The target is an oxidoreductase molybdopterin-binding domain-containing protein from Chloroflexota.

Target sequence: MTHPHSDESAWLHGHAHEPNPAPPTQVTAITVNPPSAPPLTIDVADLHRLPTSEATGCYIVSTGHGTSGPFTFAGVRLGDLIDHVLGKEANWRYADVVSADGFGTRVHAHEAYAATGQPILMAHTLDGAPLTRAQGLVRLIVPTETDDALRQVKWVAKIRIQ

Starting minibinder sequence: SELEKLESLVEDPDEEMVKAIKKALEYMKKKGTPEEVDEFIEYLLQASAYFKRYFKGMSPENVAKLLKKKFEHYKKYYLQ

In silico complex, binder last:
């Protein structure tokens, strides 16, 4: 059930449903696990200091809940973030991007560096404003996948690189 | 059982929901190996709180549709 008082959770989910049960509101950092090095932490402030890319015209389909958008997301291209962590010379095959609520998806290196289409983002900004807690704080946005239950991860907490 | 594990992703599933979940499991068994199905179910269970909330209020047809779509995406991105 959506109300006119700008309940960001409701329109992002397409319907009025309970909020994510484990939002990272007290944790504004992402643990990154490189394949051969100790884990490190990246917070939202760190993301804002990195080169920013955009994905425009993004619709979010919540199967059984509705469709919202279009949105413009901005953030760090996943490939650029991983280059920042590992260096451009490191080889990696995939990254598992996992929410604080356990939902996750795998992104392969060839997807993260794809030259055509819109970038896969670690997004921190929605339509020109920082993502709020209700909007997911930091989101993995896969522009070619509109269904939010398939590959779009909210409240990103971990990135495990192999 | 595999069916009981999938049912646990839905709060208080009624008879029609259980029937839909069973059909989704039959689809998975037709389209994947026993090991692939088991791995996929464990992947879903790691995010059980997410799915319980996502499936809340969702029709049996849409739950089954999403489980089938999710299985195909799991095979595409985790198993290939």
């Amino acid at each position: 059930m959506t109300h006119p008082h700008s309940d960001e959770s409701a329109w992002l989910h397409g319907h009025a449903h309970e909020p994510n049960p484990a939002p990272p509101t007290q944790v504004t950092a992402i643990t990154v696990n490189p394949p051969s090095a100790p884990p490190l932490t990246i917070d939202v402030a760190d993301l804002h200091r990195l080169p920013t890319s955009e994905a425009t015209g993004c619709y979010i389909v919540s199967t059984g809940h509705g469709t919202s958008g279009p949105f413009t997301f901005a953030g760090v291209r996943l490939g650029d973030l991983i280059d920042h962590v590992l260096g451009k010379e490191a080889n990696w095959r995939y990254a598992d991007v996992v929410s604080a609520d356990g939902f996750g998806t795998r992104v392969h290196a060839h997807e993260a560096y794809a030259a055509t289409g819109q970038p896969i983002l670690m997004a921190h900004t929605l339509d020109g404003a920082p993502l709020t807690r209700a909007q997911g704080l930091v989101r993995l946005i896969v522009p070619t996948e509109t269904d939010d239950a398939l590959r779009q991860v909210k409240w990103v907490a971990k990135i495990r690189i192999q | 059982s595999e069916l009981e594990k999938l049912e646990s992703l839905v709060e208080d599933p009624d008879e029609e929901m259980v029937k839909a979940i069973k059909k989704a499991l039959e689809y998975m068994k037709k389209k994947g190996t026993p090991e692939e199905v088991d791995e996929f179910i464990e992947y879903l269970l790691q995010a059980s709180a997410y799915f319980k909330r996502y499936f809340k209020g969702m029709s049996p047809e849409n739950v089954a549709k999403l489980l089938k779509k999710k299985f195909e995406h799991y095979k595409k991105y985790y198993l290939q």

Every structure and binding effect described here is a computational prediction, not a measurement.

## Variant 1

What is the net effect on binding when the starting binder receives Lys56Tyr + Asn62Thr?

A predicted net loss. On binder helix 4, Asn62 lies against target Thr63 and Gly64, whereas threonine reaches only Thr63. Loop position 56 grazes target His65 either way, and binder Tyr54 loses its hydrogen bond to target Asp148. These lost contacts may explain the decline, though neither substitution is tested alone.

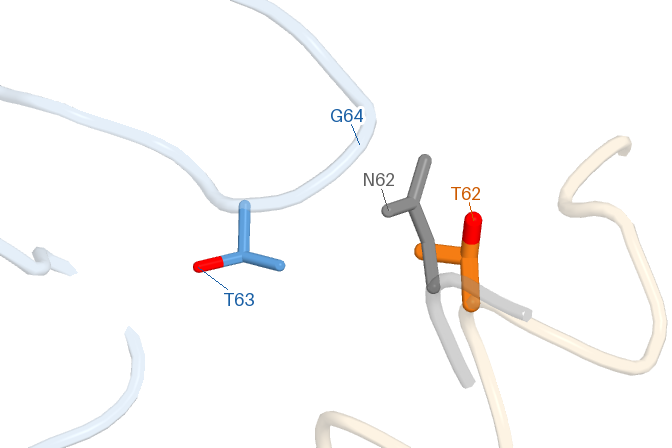
Asn62Thr beside target Thr63 and Gly64, with the old side chain gray, the new one orange and target residues blue. In every panel, a dashed line is a polar contact in that particular model; the text goes by what most predictions agree on, which may be fewer bonds.

## Variant 2

Is Tyr54Arg bad news for binding?

Yes, the prediction is bad news. Tyr54, on binder helix 3, rests against target His65, Asp148 and Ala149 and hydrogen-bonds with Thr63, His65 and Asp148. Arginine engages only Asp148, through a salt bridge and a hydrogen bond to its backbone. Binder Leu66 and Lys70 also lose their hold on target Ala149, so here the new charge pairing apparently fails to repay the wider disruption.

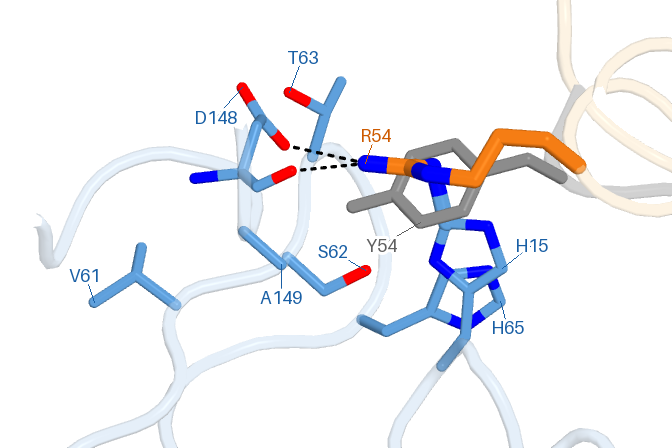
Tyr54Arg among target Thr63, His65, Asp148 and Ala149.

## Variant 3

Is Ala47Tyr + Lys69Ser a gain-of-affinity pair?

No, predicted affinity falls sharply. Ala47, on binder helix 3, fits against target Gly102 and Phe103, while Lys69, on helix 4, forms a salt bridge with target Asp147. The variant cannot be placed reliably on the target. Tyrosine may crowd a tight spot and serine gives up the charge, but their shares of the damage are unknown.

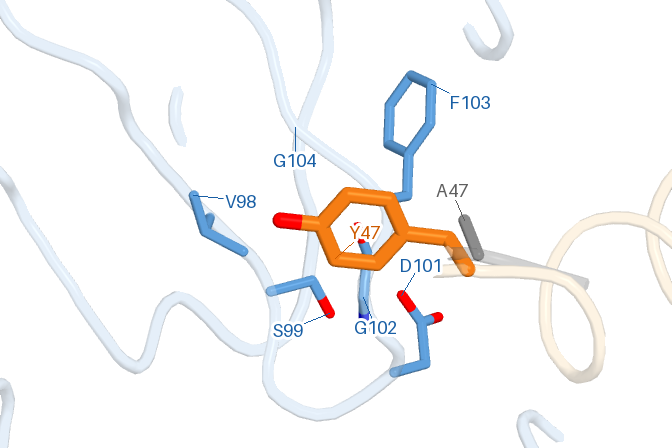
Ala47Tyr laid onto the earlier pose, near target Asp101, Gly102, Phe103 and Gly104.

## Variant 4

If the current lead, still the starting design, acquires Tyr54Lys, which way does binding move?

Probably nowhere; the prediction stays about flat. Lysine trades tyrosine's contacts for a hydrogen bond to target Ser62 and a salt bridge with Asp148. Binder Tyr50, Met58 and Tyr78 gain contacts with target Ala149, Thr63 and Gly104, respectively, which may supply compensation that the arginine variant lacks. The substitution is not kept.

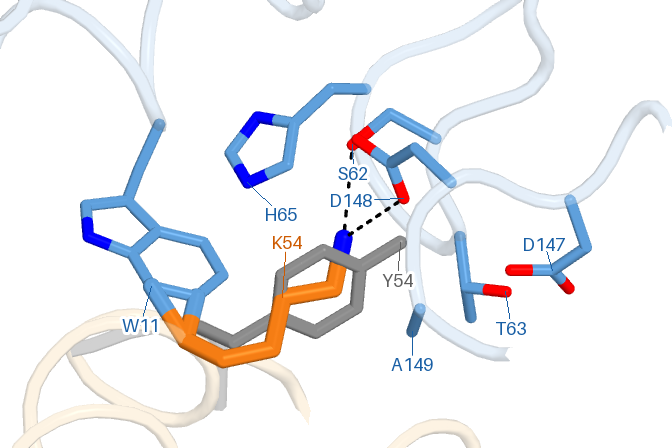
Tyr54Lys with target Ser62, Thr63, His65 and Asp148.

## Variant 5

Good or bad for binding: Lys70Asp?

Very bad, as modelled. Lys70, on binder helix 4, lies along target Leu150 and hydrogen-bonds to the backbone of Ala149. No dependable bound arrangement emerges with aspartate. It is plausibly too short and polar to cover the leucine, and it brings negative charge toward target Asp147 and Asp148.

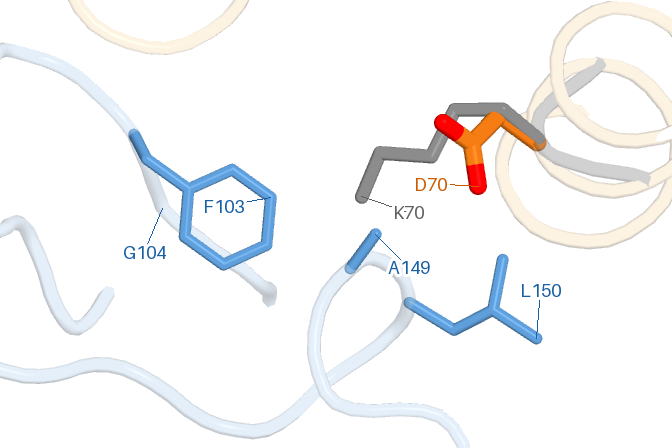
Lys70Asp superimposed on the earlier pose, with target Phe103, Ala149 and Leu150.

## Variant 6

What is the net effect on binding of giving the current lead Gln46Ile + Lys56Arg?

A large predicted loss. Gln46, on binder helix 3, only brushes target Asp101 and Gly102, and binder Lys56 hardly reaches target His65. Yet the variant has no trustworthy placement on the target, a result these marginal contacts do not explain.

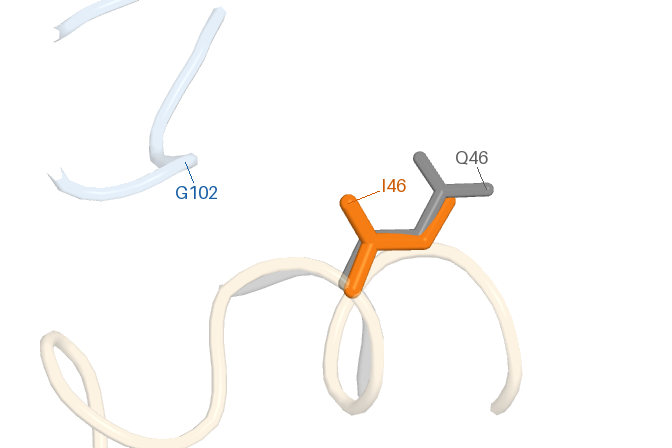
Gln46Ile laid onto the earlier pose beside target Gly102.

## Variant 7

Would Tyr54Arg + Lys70Met be bad news for binding?

No, it is predicted to be good news, and this becomes the current lead. Binder Arg54 replaces tyrosine's broad contacts with a salt bridge to target Asp148. Binder Met70 gives up the hydrogen bond to target Ala149 but stays against Leu150, while binder Lys69 gains a hydrogen bond to target Thr63 and packing against Asp147.

Since Tyr54Arg alone is unfavorable, Lys70Met makes the difference in this background. A flexible, uncharged side chain probably suits the hydrophobic leucine better.

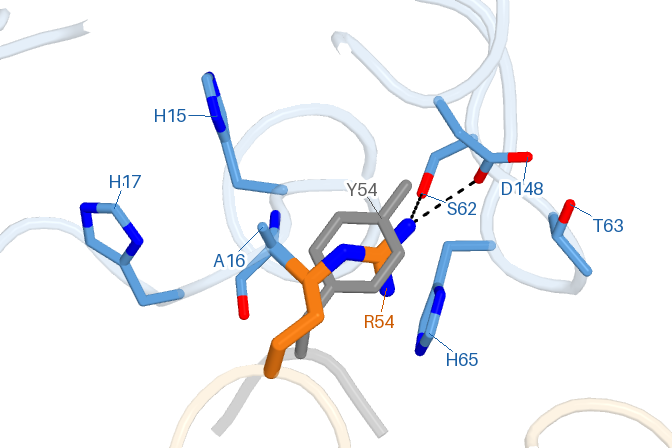
Tyr54Arg near target Ser62, Thr63, His65 and Asp148.

## Variant 8

Is Phe51Leu a gain-of-affinity substitution?

Yes, computed affinity improves, and the substitution is carried forward. Phe51, on binder helix 3, touches target Phe103, whereas leucine makes no lasting target contact. Binder Ala47 also loses contact with target Gly102, and binder Tyr78 loses a hydrogen bond to the backbone of target Arg106. The contacts do not explain the gain; perhaps leucine fits better within the binder.

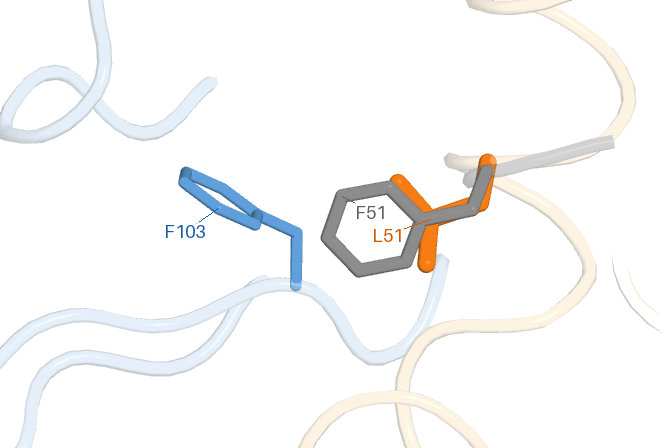
Phe51Leu beside target Phe103.

## Variant 9

Supposing the current lead acquires Tyr77Thr + Tyr78Phe, in which direction would binding move?

Downward, the prediction suggests. Both residues sit near the end of binder helix 4. Thr77 keeps the hydrogen bond from its own backbone to target His108 but leans on Arg106 instead of Arg151. Binder Phe78 still lies against target Thr105 and Arg106, but without a hydroxyl it loses the hydrogen bonds to the backbone of Gly104 and Thr105. Either change could be responsible.

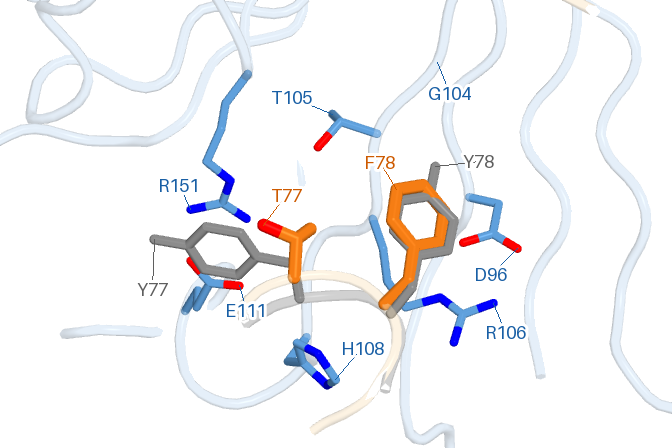
Tyr77Thr + Tyr78Phe with target Gly104, Thr105, Arg106, His108 and Arg151.

## Variant 10

Good or bad for binding: Lys56Ile + Lys69Val?

Bad, by a wide predicted margin. In the current lead, Lys69 forms salt bridges with target Asp147 and Asp148, hydrogen-bonds to Thr63 and lies against Leu150. Valine merely grazes Leu150, and binder Ile56 adds only glancing contact with target His15 and Glu18. Losing the long, positive side chain beside the acidic loop is the likelier cause, though it is not isolated.

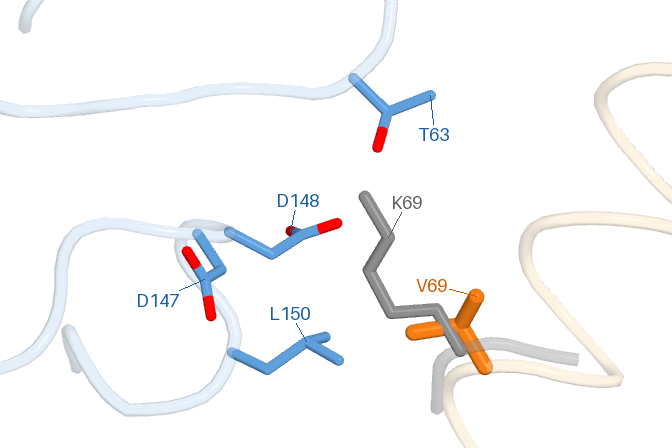
Lys69Val with target Thr63, Asp147, Asp148 and Leu150.

## Variant 11

What net effect does Gln46Ile + Tyr77Ser have on binding?

A steep computed loss, with no reliable bound structure. Binder Gln46 only skims target Asp101 and Gly102, while binder Tyr77 rests against target Arg151, a contact serine is probably too small to keep. Gln46Ile also appears in the poorly faring variant 6, which makes it suspect, but both times it has a partner.

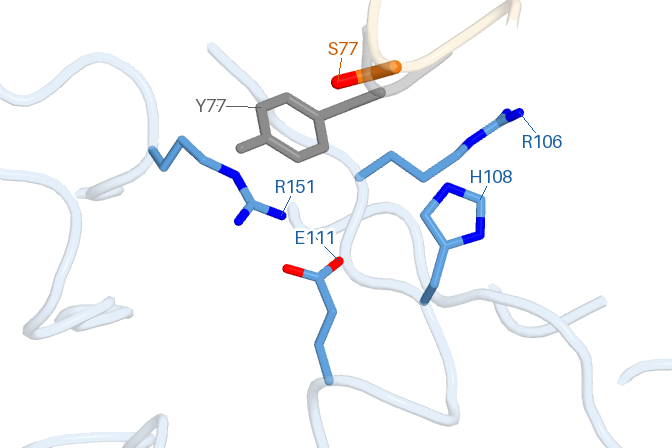
Tyr77Ser superimposed on the earlier pose, with target Arg106, His108, Glu111 and Arg151.

## Variant 12

Is Met28Ala + Glu39Ala bad news for binding?

No, the modelled news is good, and both substitutions join the current lead. Neither position 28, on binder helix 2, nor 39, on helix 3, steadily contacts the target before or after. Elsewhere, binder Met70 gains packing against target Phe103 and binder Lys69 against target Asp148, while binder Arg54 loses a hydrogen bond to that aspartate's backbone. Alanine favors helices and may subtly reposition them, but the credit cannot be divided between the substitutions.

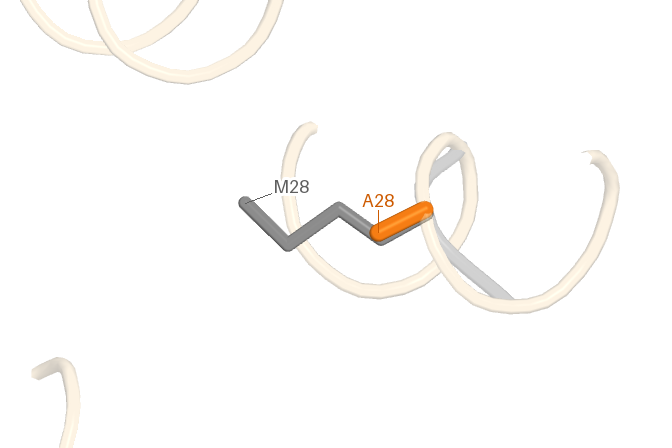
Met28Ala, with no target residue close enough to be drawn.

## Variant 13

Is Arg54Thr a gain-of-affinity substitution?

No, predicted affinity is about unchanged, and the current lead keeps arginine. Binder Arg54 hydrogen-bonds to target Ser62 and forms a salt bridge with Asp148, while threonine holds no consistent contact. Those polar interactions seem to bring little net benefit, possibly because charged groups must shed water to form them.

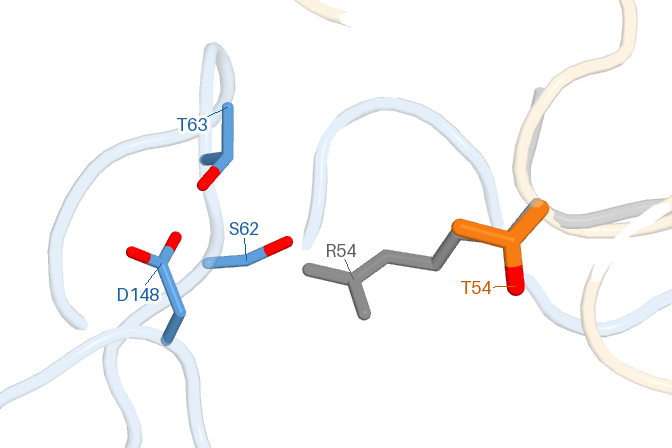
Arg54Thr beside target Ser62, Thr63 and Asp148.

## Variant 14

If the current lead takes on Glu2Asp + Ala49Glu, where does binding go?

Probably nowhere; it is expected to stay level, and neither substitution is kept. Position 2, on binder helix 1, does not engage the target in either form. On helix 3, Glu49 lies against target Asp101, which alanine only brushes. The added contact joins like charges, so repulsion may cancel any benefit.

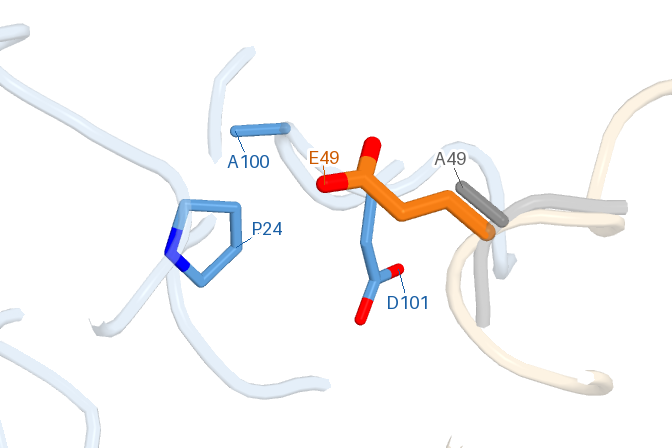
Ala49Glu near target Pro24, Ala100 and Asp101.

## Variant 15

Good or bad for binding: Ala47Leu + Tyr77Ile?

Very bad, by prediction. Binder Ala47 nestles against target Phe103, but the larger leucine only skims Gly102 and Phe103. Binder Ile77 touches target Arg106 and Arg151 but loses tyrosine's hydrogen bond to Arg151. Despite some new contacts elsewhere, binder Tyr43 and Tyr78 lose hydrogen bonds to the backbone of target Gly104 and Thr105, respectively, and binder Met70 leaves target Phe103. Bulk at 47 may push the binder off this strand, though the change at 77 could also contribute.

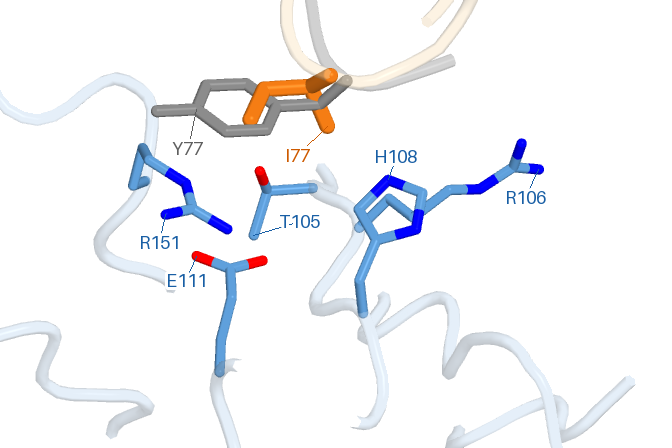
Tyr77Ile with target Arg106, His108, Glu111 and Arg151.

## Variant 16

What is the net effect on binding when Tyr43Ala + Met70Phe enters the current lead?

A large net loss is predicted. On binder helix 3, alanine cannot replace the hydrogen bond from Tyr43 to the backbone of target Gly104. Binder Phe70 covers target Phe103 and Leu150, as methionine does, while binder Lys69 loses its packing against target Asp148. The missing tyrosine, the stiffer ring at 70, or both may outweigh the packing gained by binder Ala47 and His73.

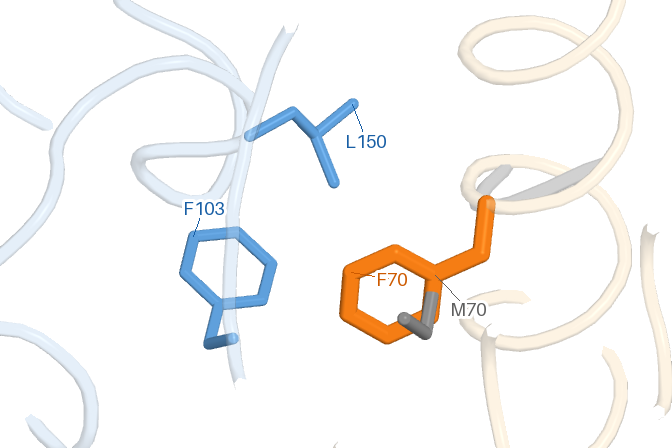
Met70Phe beside target Phe103 and Leu150.

## Variant 17

Does Arg53Trp + Arg54Phe spell bad news for binding?

Yes, modelled binding weakens. On binder helix 3, Arg53 scarcely reaches target Pro21, whereas tryptophan lies along Pro19, Asn20 and Pro21 and hydrogen-bonds to the Pro19 backbone. Binder Phe54 exchanges the polar links to target Ser62 and Asp148 for contact with His65. Arg54Thr loses those same links without penalty, so the cost may instead lie in accommodating one or both rings.

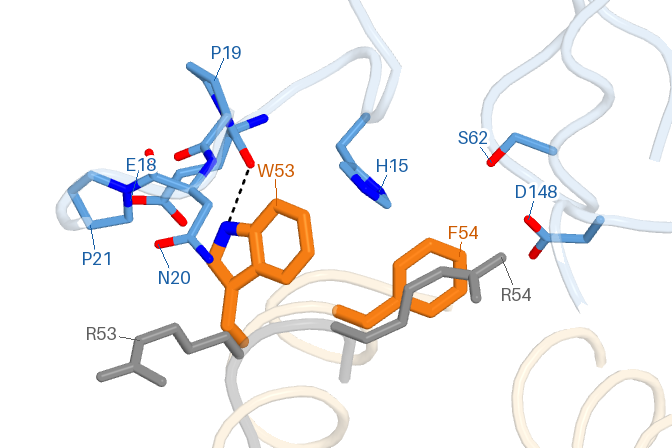
Arg53Trp + Arg54Phe with target Pro19, Asn20, Pro21, Ser62 and Asp148.

## What this target wants from a binder

The best design overall is variant 12, which carries Met28Ala + Glu39Ala + Phe51Leu + Tyr54Arg + Lys70Met. It is predicted to bind far better than the starting design, with a confidently modelled interface.

Final sequence: SELEKLESLVEDPDEEMVKAIKKALEYAKKKGTPEEVDAFIEYLLQASAYLKRRFKGMSPENVAKLLKKMFEHYKKYYLQ

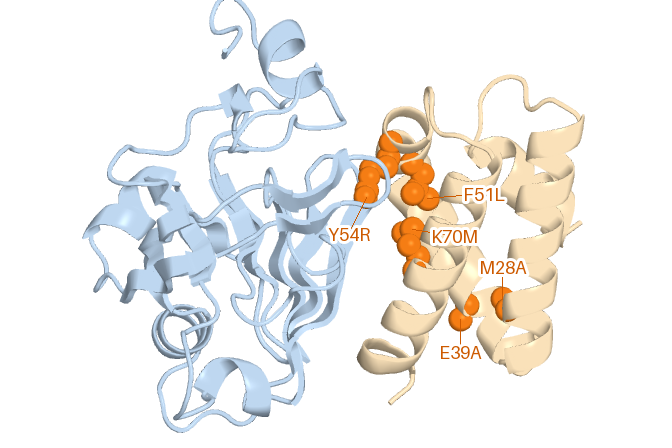
The whole final complex, with the target pale blue, the binder pale orange and side chains that differ from the start as orange spheres.

The predictions favor a binder whose helices 3 and 4 sit closely against the target strand from Gly102 to Arg106. Binder tyrosines at 43 and 78 offer hydroxyls to that strand's backbone, a small alanine at 47 fits against target Phe103, and binder Tyr50 covers target Asp101 and Phe103. At the target loop from Asp147 to Arg151, they favor a positive binder Lys69 for the aspartates, a flexible, hydrophobic binder Met70 for target Leu150 and nearby Phe103, and binder Tyr77 for target Arg151. Most of these preferences are inferred from paired substitutions, and that for Tyr50 from contacts alone.

Binder position 54 can give up its salt bridge at little predicted cost, and Leu51 and the Ala28 and Ala39 pair are favored without steadily touching the target. The predictions argue against aspartate at binder position 70 and, less directly, against bulk at 47, isoleucine at 46, short neutral residues at 69, paired aromatics at 53 and 54, and replacing the tyrosines at 43, 77 and 78.